# Designing a nanobody against 4a-hydroxytetrahydrobiopterin dehydratase

Target, 4a-hydroxytetrahydrobiopterin dehydratase from Actinomycetes: MADELTPLTDPEIDERLKDLPGWSRAGDEITRTFSIRYHGGVALIVHVADIERLIGHHADIDLRRGSVRFGITTHDVGHKLTEADFDLARRIDGVAAAHGAV

Starting nanobody, numbered sequentially along the chain: EVQLVESGGGLVQAGGSLRLSCAASGRTFSILHMGWFRQAPGKERTFVARIVWESGITYYADSVKGRFTISRDNAKNTVYLQMNSLKPEDTAIYYCAAKLEYGSSGGYDYWGQGTQVTVSS

All structures and binding effects here are model predictions, and experiments might show otherwise.

## 1. Leu32→Arg

Problem: What would you expect from Leu32→Arg in the binder's CDR1?

Solution: Expect weaker binding, likely. Leu32 rests against target His58, while the arginine variant yields no reliable complex. A long, charged side chain may suit this spot poorly. The starting design remains the reference, our best so far.

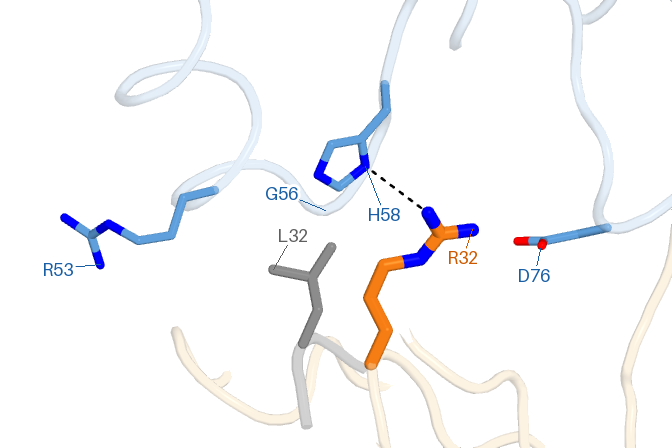
Leu32→Arg near target Arg53, Gly56, His58 and Asp76, with the old side chain gray, the new one orange and target residues blue. Each close-up shows one of several predicted models, with close polar atoms joined by dashes; the text counts only contacts that most of the models share.

## 2. Ser55→Met

Problem: Does Ser55→Met in CDR2 improve recognition of the target?

Solution: No, predicted recognition worsens. Ser55 hydrogen-bonds to the backbone of target Leu54. Methionine is bulkier and lacks the hydroxyl, which may be why the variant cannot be placed with confidence. Serine stays.

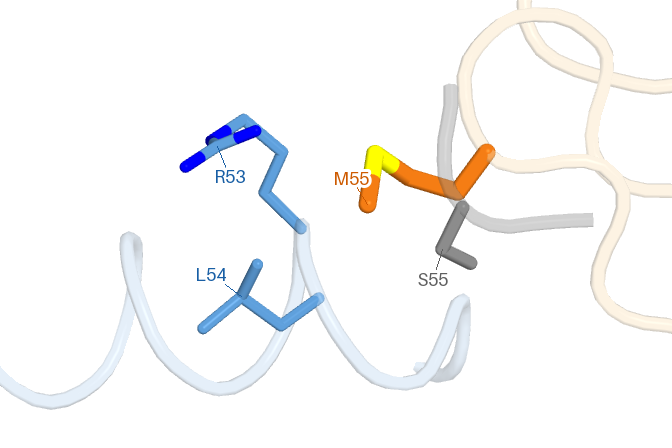
Ser55→Met beside target Arg53 and Leu54.

## 3. Arg50→Lys

Problem: Say whether Arg50→Lys in CDR2 raises binding.

Solution: It does, greatly, in the prediction. Lysine keeps arginine's salt bridge to target Asp76 and hydrogen bond to the target's Gly56 backbone, and also packs against Asp76. The bond to target His57 disappears, as does binder Phe37's contact with Asp76. Perhaps the compact amine fits better than a broad guanidinium group. This variant becomes the reference.

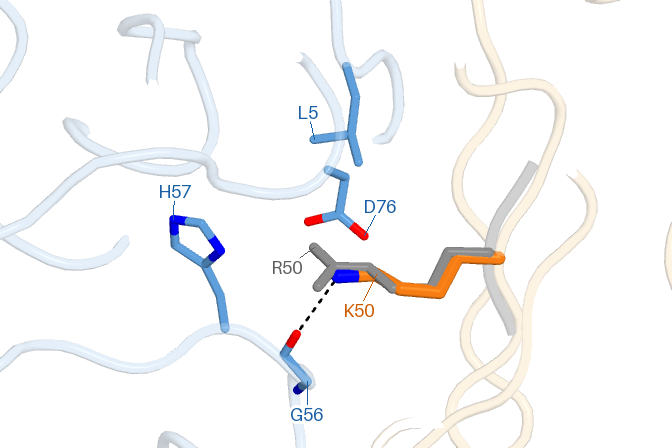
Arg50→Lys among target Leu5, Gly56, His57 and Asp76.

## 4. His33→Thr, Ile57→Phe, Gly106→Asp

Problem: Is it correct that a variant with His33→Thr, Ile57→Phe and Gly106→Asp outperforms the reference?

Solution: Incorrect; predicted performance is on par. Phe57 in CDR2 lies against target Met1, Leu54 and Ile55, where isoleucine only grazed the latter two. Thr33 in CDR1 loses histidine's faint contacts, and Asp106 in CDR3 merely brushes target His75 and His79. The effects may be small or may cancel. None is kept.

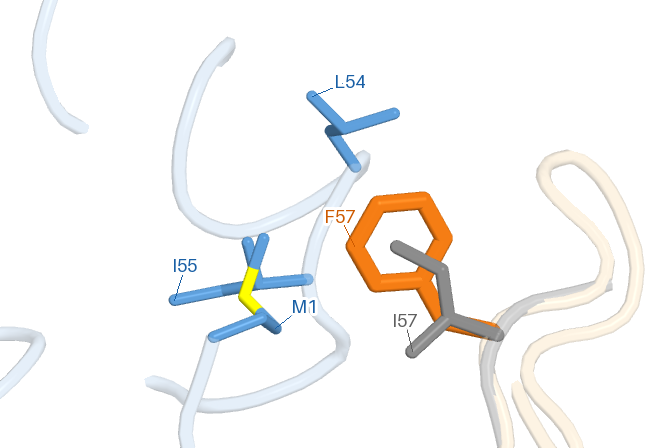
Ile57→Phe with target Met1, Leu54 and Ile55.

## 5. Val52→Ala, Ile57→Tyr, Tyr102→Asp

Problem: Do Val52→Ala, Ile57→Tyr and Tyr102→Asp make a better binder?

Solution: Yes, by prediction they do. Tyr57 settles against target Ile55, and binder Lys50 now reaches target Leu5. Ala52 in CDR2 trades valine's packing on target Gly56 for glancing contacts, while CDR3 position 102 has no lasting contact before or after. We cannot apportion credit, and all three enter the reference.

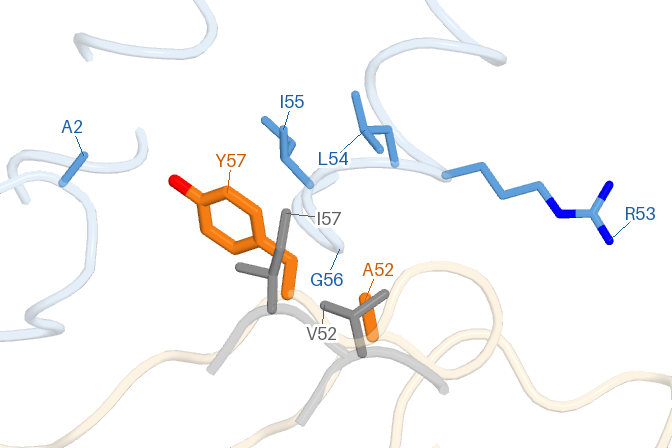
Val52→Ala and Ile57→Tyr near target Ala2 and Arg53 through Gly56.

## 6. Tyr59→Ala

Problem: Does Tyr59→Ala in CDR2 make the binder stickier?

Solution: No, far less sticky in the model. Tyr59 packs against target Ala2, Asp3, Leu5 and Ile55 and hydrogen-bonds to the Ile55 backbone, linking the target's N-terminus with a helix. A methyl group presumably cannot span that gap, and no dependable complex emerges. Tyrosine stays.

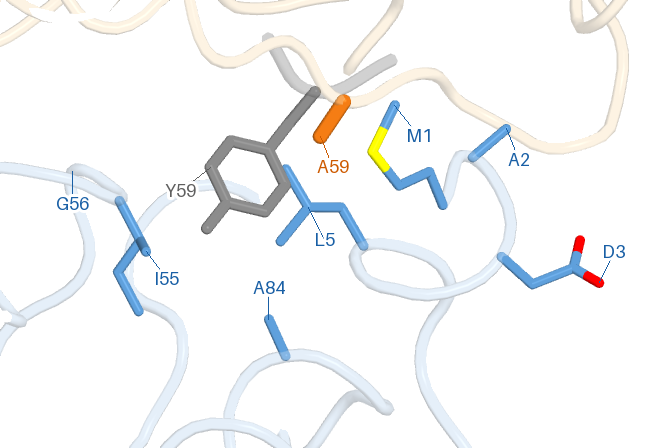
Tyr59→Ala with target Ala2, Asp3, Leu5 and Ile55.

## 7. Leu32→Lys

Problem: What would you expect from Leu32→Lys?

Solution: Expect weaker binding, likely. Lysine packs against target His58, which leucine only skims in this reference, so added contact is no guarantee. Taken with the arginine variant, this suggests that a long, positive side chain is unwelcome here. Leucine stays.

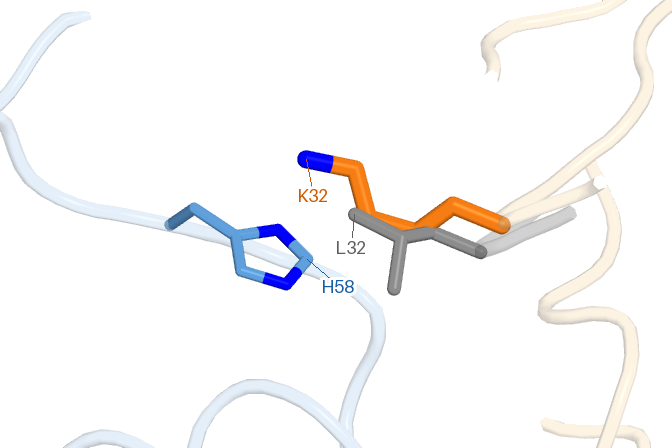
Leu32→Lys beside target His58.

## 8. Leu32→Ile, Tyr57→Trp, Tyr108→Phe

Problem: Do Leu32→Ile, Tyr57→Trp and Tyr108→Phe improve recognition?

Solution: No, predicted recognition worsens sharply. Ile32 skims target His58 as leucine does. Trp57 spreads over target Met1, Asp3, Leu54 and Ile55 and hydrogen-bonds to Asp3, while binder His33 gains a bond to the target's Gly56 backbone. However, CDR3 position 108 loses its hydrogen bond to target Asp76, and binder Tyr59 loses target Ala2. Those losses may outweigh the gains. All three mutations are dropped.

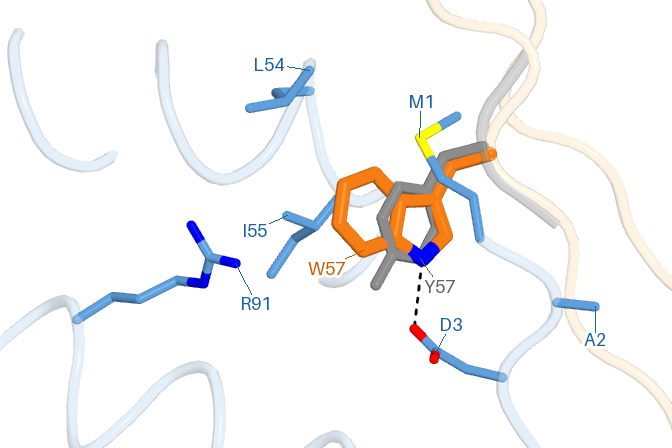
Tyr57→Trp with target Met1, Asp3, Leu54 and Ile55.

## 9. Gly107→Phe

Problem: Say whether Gly107→Phe in CDR3 raises binding.

Solution: It doesn't; predicted binding is flat. The ring covers target His75 and Asp76, where glycine hardly reached His75, but binder Lys50 loses contact with target Leu5. There seems to be room for bulk without a net reward, and the reference stands.

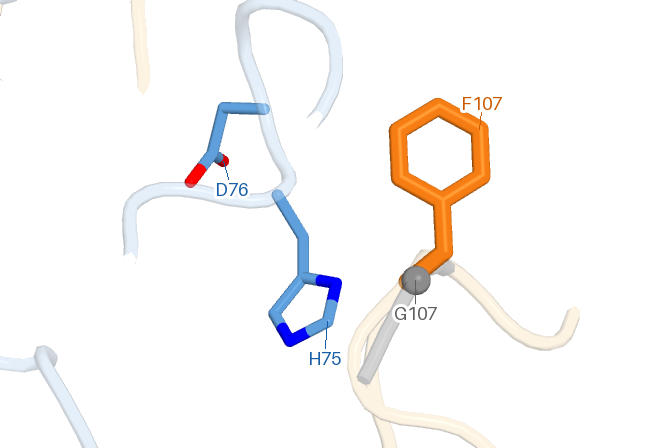
Gly107→Phe against target His75 and Asp76.

## 10. His33→Leu, Lys50→Arg, Tyr57→Ile

Problem: Is it correct that a variant with His33→Leu, Lys50→Arg and Tyr57→Ile outperforms the reference?

Solution: Incorrect; it is predicted to underperform badly. Arg50 regains its bond to target His57, and Leu33, like histidine, makes only faint contacts. Ile57 just grazes the target helix, and binder Ser55 and Tyr59 lose their packing on target Leu54 and Ile55, respectively. Variant 3 makes arginine a suspect, though any of the three may contribute. None is kept.

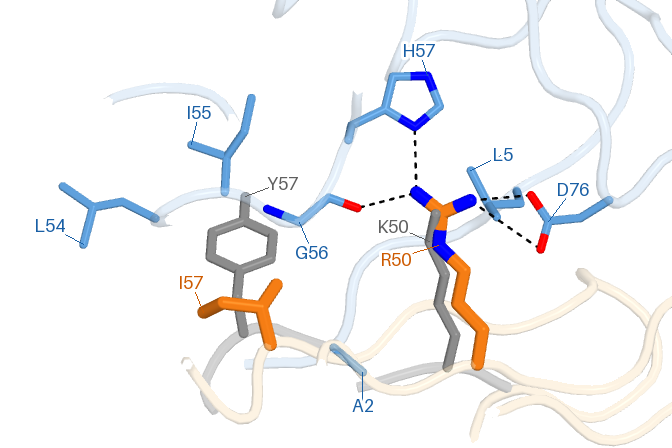
Lys50→Arg and Tyr57→Ile near target Leu54 through His57 and Asp76.

## 11. Tyr108→Phe

Problem: Does Tyr108→Phe alone make a better binder?

Solution: No, a worse one, as modelled. Removing the hydroxyl ends the hydrogen bond to target Asp76 and leaves the ring scarcely in contact. The carboxylate appears to want a donor here, which may explain part of variant 8's decline. Tyrosine stays.

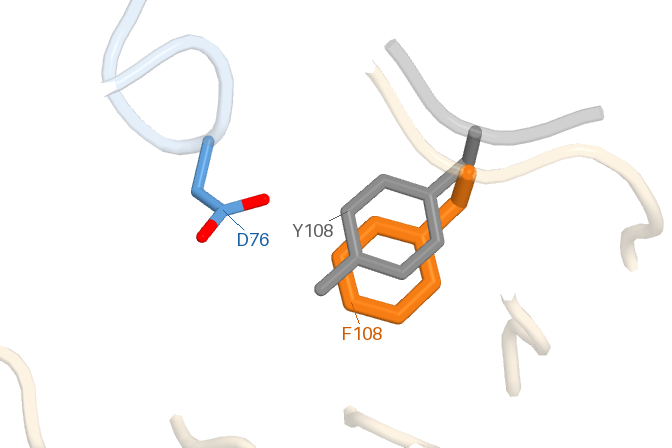
Tyr108→Phe beside target Asp76.

## 12. His33→Ala

Problem: Does His33→Ala make the binder stickier?

Solution: No, it is predicted to be much less sticky. Histidine only brushes target Gly56 and Asp76, and alanine holds no contact. Elsewhere, binder Leu32, Lys99 and Glu101 pick up target Gly56, Asp76 and His58, respectively, while binder Lys50 loses target Leu5. The loops may be rearranging, but these contacts do not explain so large a drop. Histidine stays.

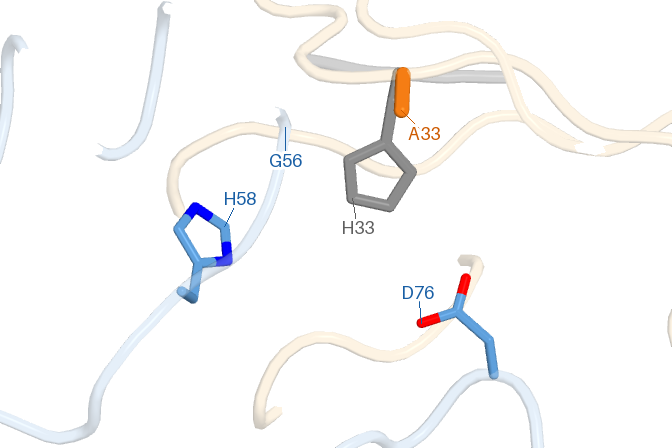
His33→Ala near target Gly56, His58 and Asp76.

## 13. Lys99→Glu

Problem: What would you expect from Lys99→Glu in CDR3?

Solution: Expect stronger binding, probably. Lysine has no stable target contact, whereas glutamate hydrogen-bonds to target His75. Binder His33 now packs on target Gly56 and bonds to its backbone, and binder Glu54 packs against target Arg53. These gains seem to outweigh the like charge of nearby target Asp76 and the loss of binder Lys50's contact with target Leu5. This variant becomes the reference.

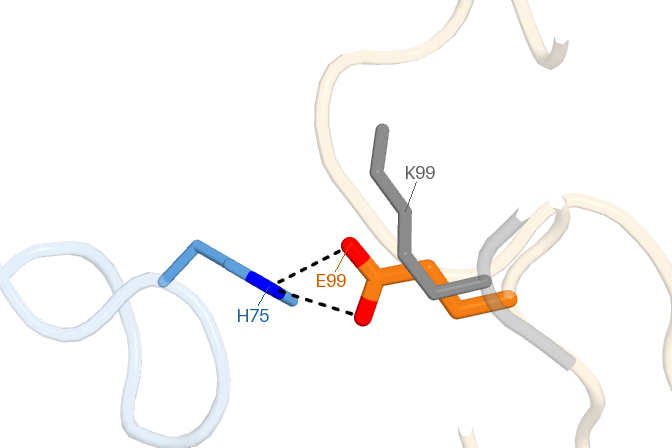
Lys99→Glu beside target His75.

## 14. Tyr57→Phe, Tyr59→Ser, Gly107→Ala

Problem: Do Tyr57→Phe, Tyr59→Ser and Gly107→Ala improve recognition?

Solution: No, predicted recognition is far worse, with no trustworthy complex to inspect. In the reference, both tyrosines lean on target Ile55, and Gly107 sits lightly by target His75. Given variant 6, losing the ring at 59 is a plausible cause, though not isolated here. The reference stands.

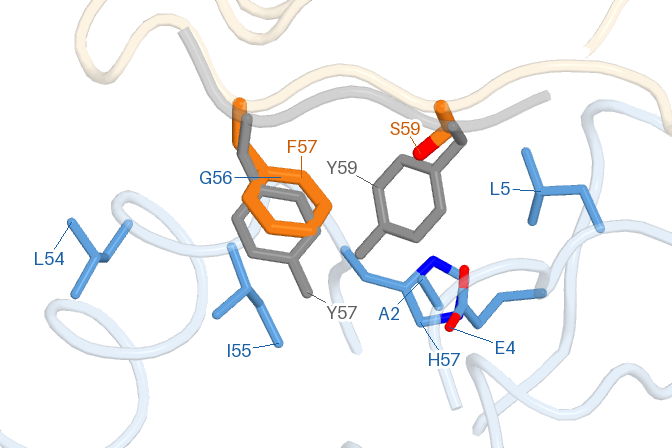
Tyr59→Ser and Tyr57→Phe near target Ala2, Leu5, Leu54 and Ile55.

## 15. Tyr57→Leu

Problem: Say whether Tyr57→Leu raises binding.

Solution: It doesn't; it lowers predicted binding greatly. Both side chains pack against target Ile55, so the contacts offer little explanation. Tyrosine's flat ring or its hydroxyl may supply something leucine lacks. Tyrosine stays.

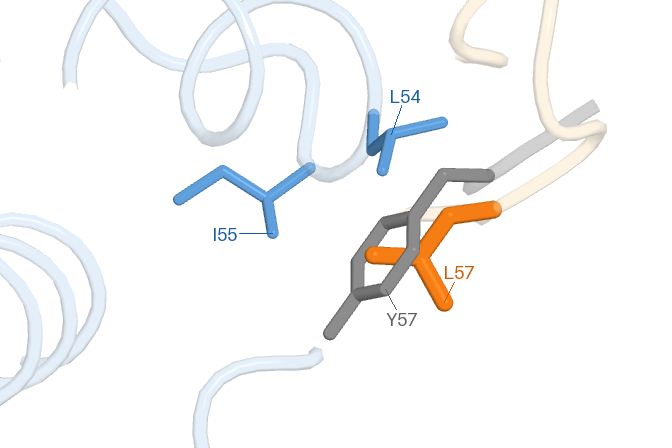
Tyr57→Leu with target Leu54 and Ile55.

## 16. His33→Asn

Problem: Is it correct that the His33→Asn variant outperforms the reference?

Solution: Incorrect; computed performance is on par. Asparagine reproduces histidine's packing on target Gly56 and its bond to that backbone, so an amide can apparently stand in for the imidazole. The reference keeps histidine.

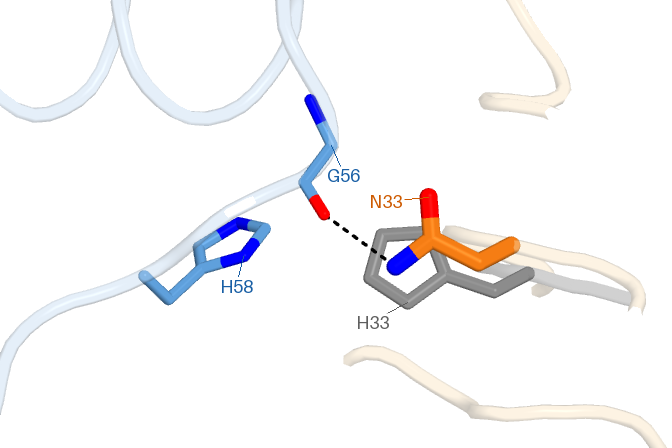
His33→Asn near target Gly56 and His58.

## 17. Tyr59→Lys

Problem: Does Tyr59→Lys make a better binder?

Solution: No, the model predicts a far worse one and finds no convincing complex. Lysine has length and can donate hydrogen bonds, but like alanine and serine it lacks a broad ring to lay against target Leu5 and Ile55. Tyrosine stays.

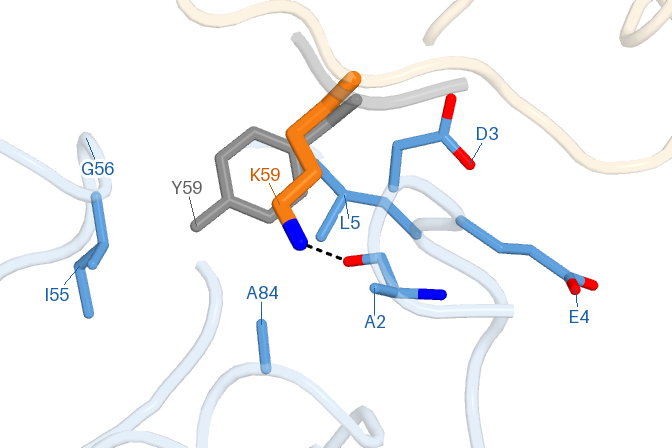
Tyr59→Lys with target Ala2, Asp3, Leu5 and Ile55.

## What this target wants

The best design is variant 13, carrying Arg50→Lys, Val52→Ala, Ile57→Tyr, Lys99→Glu and Tyr102→Asp. Its interface is modelled with confidence, and its predicted binding far exceeds the starting design's.

Final nanobody: EVQLVESGGGLVQAGGSLRLSCAASGRTFSILHMGWFRQAPGKERTFVAKIAWESGYTYYADSVKGRFTISRDNAKNTVYLQMNSLKPEDTAIYYCAAELEDGSSGGYDYWGQGTQVTVSS

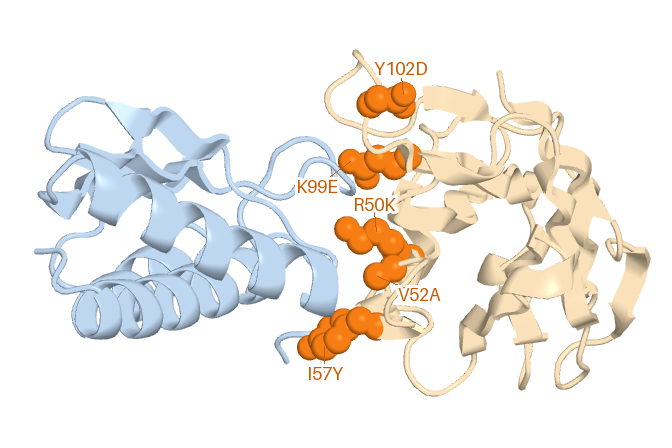
The whole final complex, with the target pale blue, the binder pale orange and side chains that differ from the start as orange spheres.

Around target Asp76, the predictions favor lysine over arginine for the salt bridge from binder position 50, and a hydroxyl-bearing tyrosine at 108. They also favor glutamate at 99, bonding to target His75.

Along the target's Arg53–Gly56 stretch, they favor binder tyrosines at 57 and 59, a small polar serine at 55, and histidine or asparagine at 33. Leucine suits position 32, beside target His58.

Several binder contacts are never tested by mutation. Glu54 and Lys65 form salt bridges to target Arg53 and Asp3, respectively, Phe47 packs on target Leu5, Asp76 and Val77, and Tyr60 pairs backbone to backbone with the target's N-terminus.

The predictions argue against replacing binder Tyr59, and against long positive side chains at 32, alanine at 33, methionine at 55, leucine at 57 and phenylalanine at 108. Extra contact alone, as with phenylalanine at 107, need not improve predicted binding.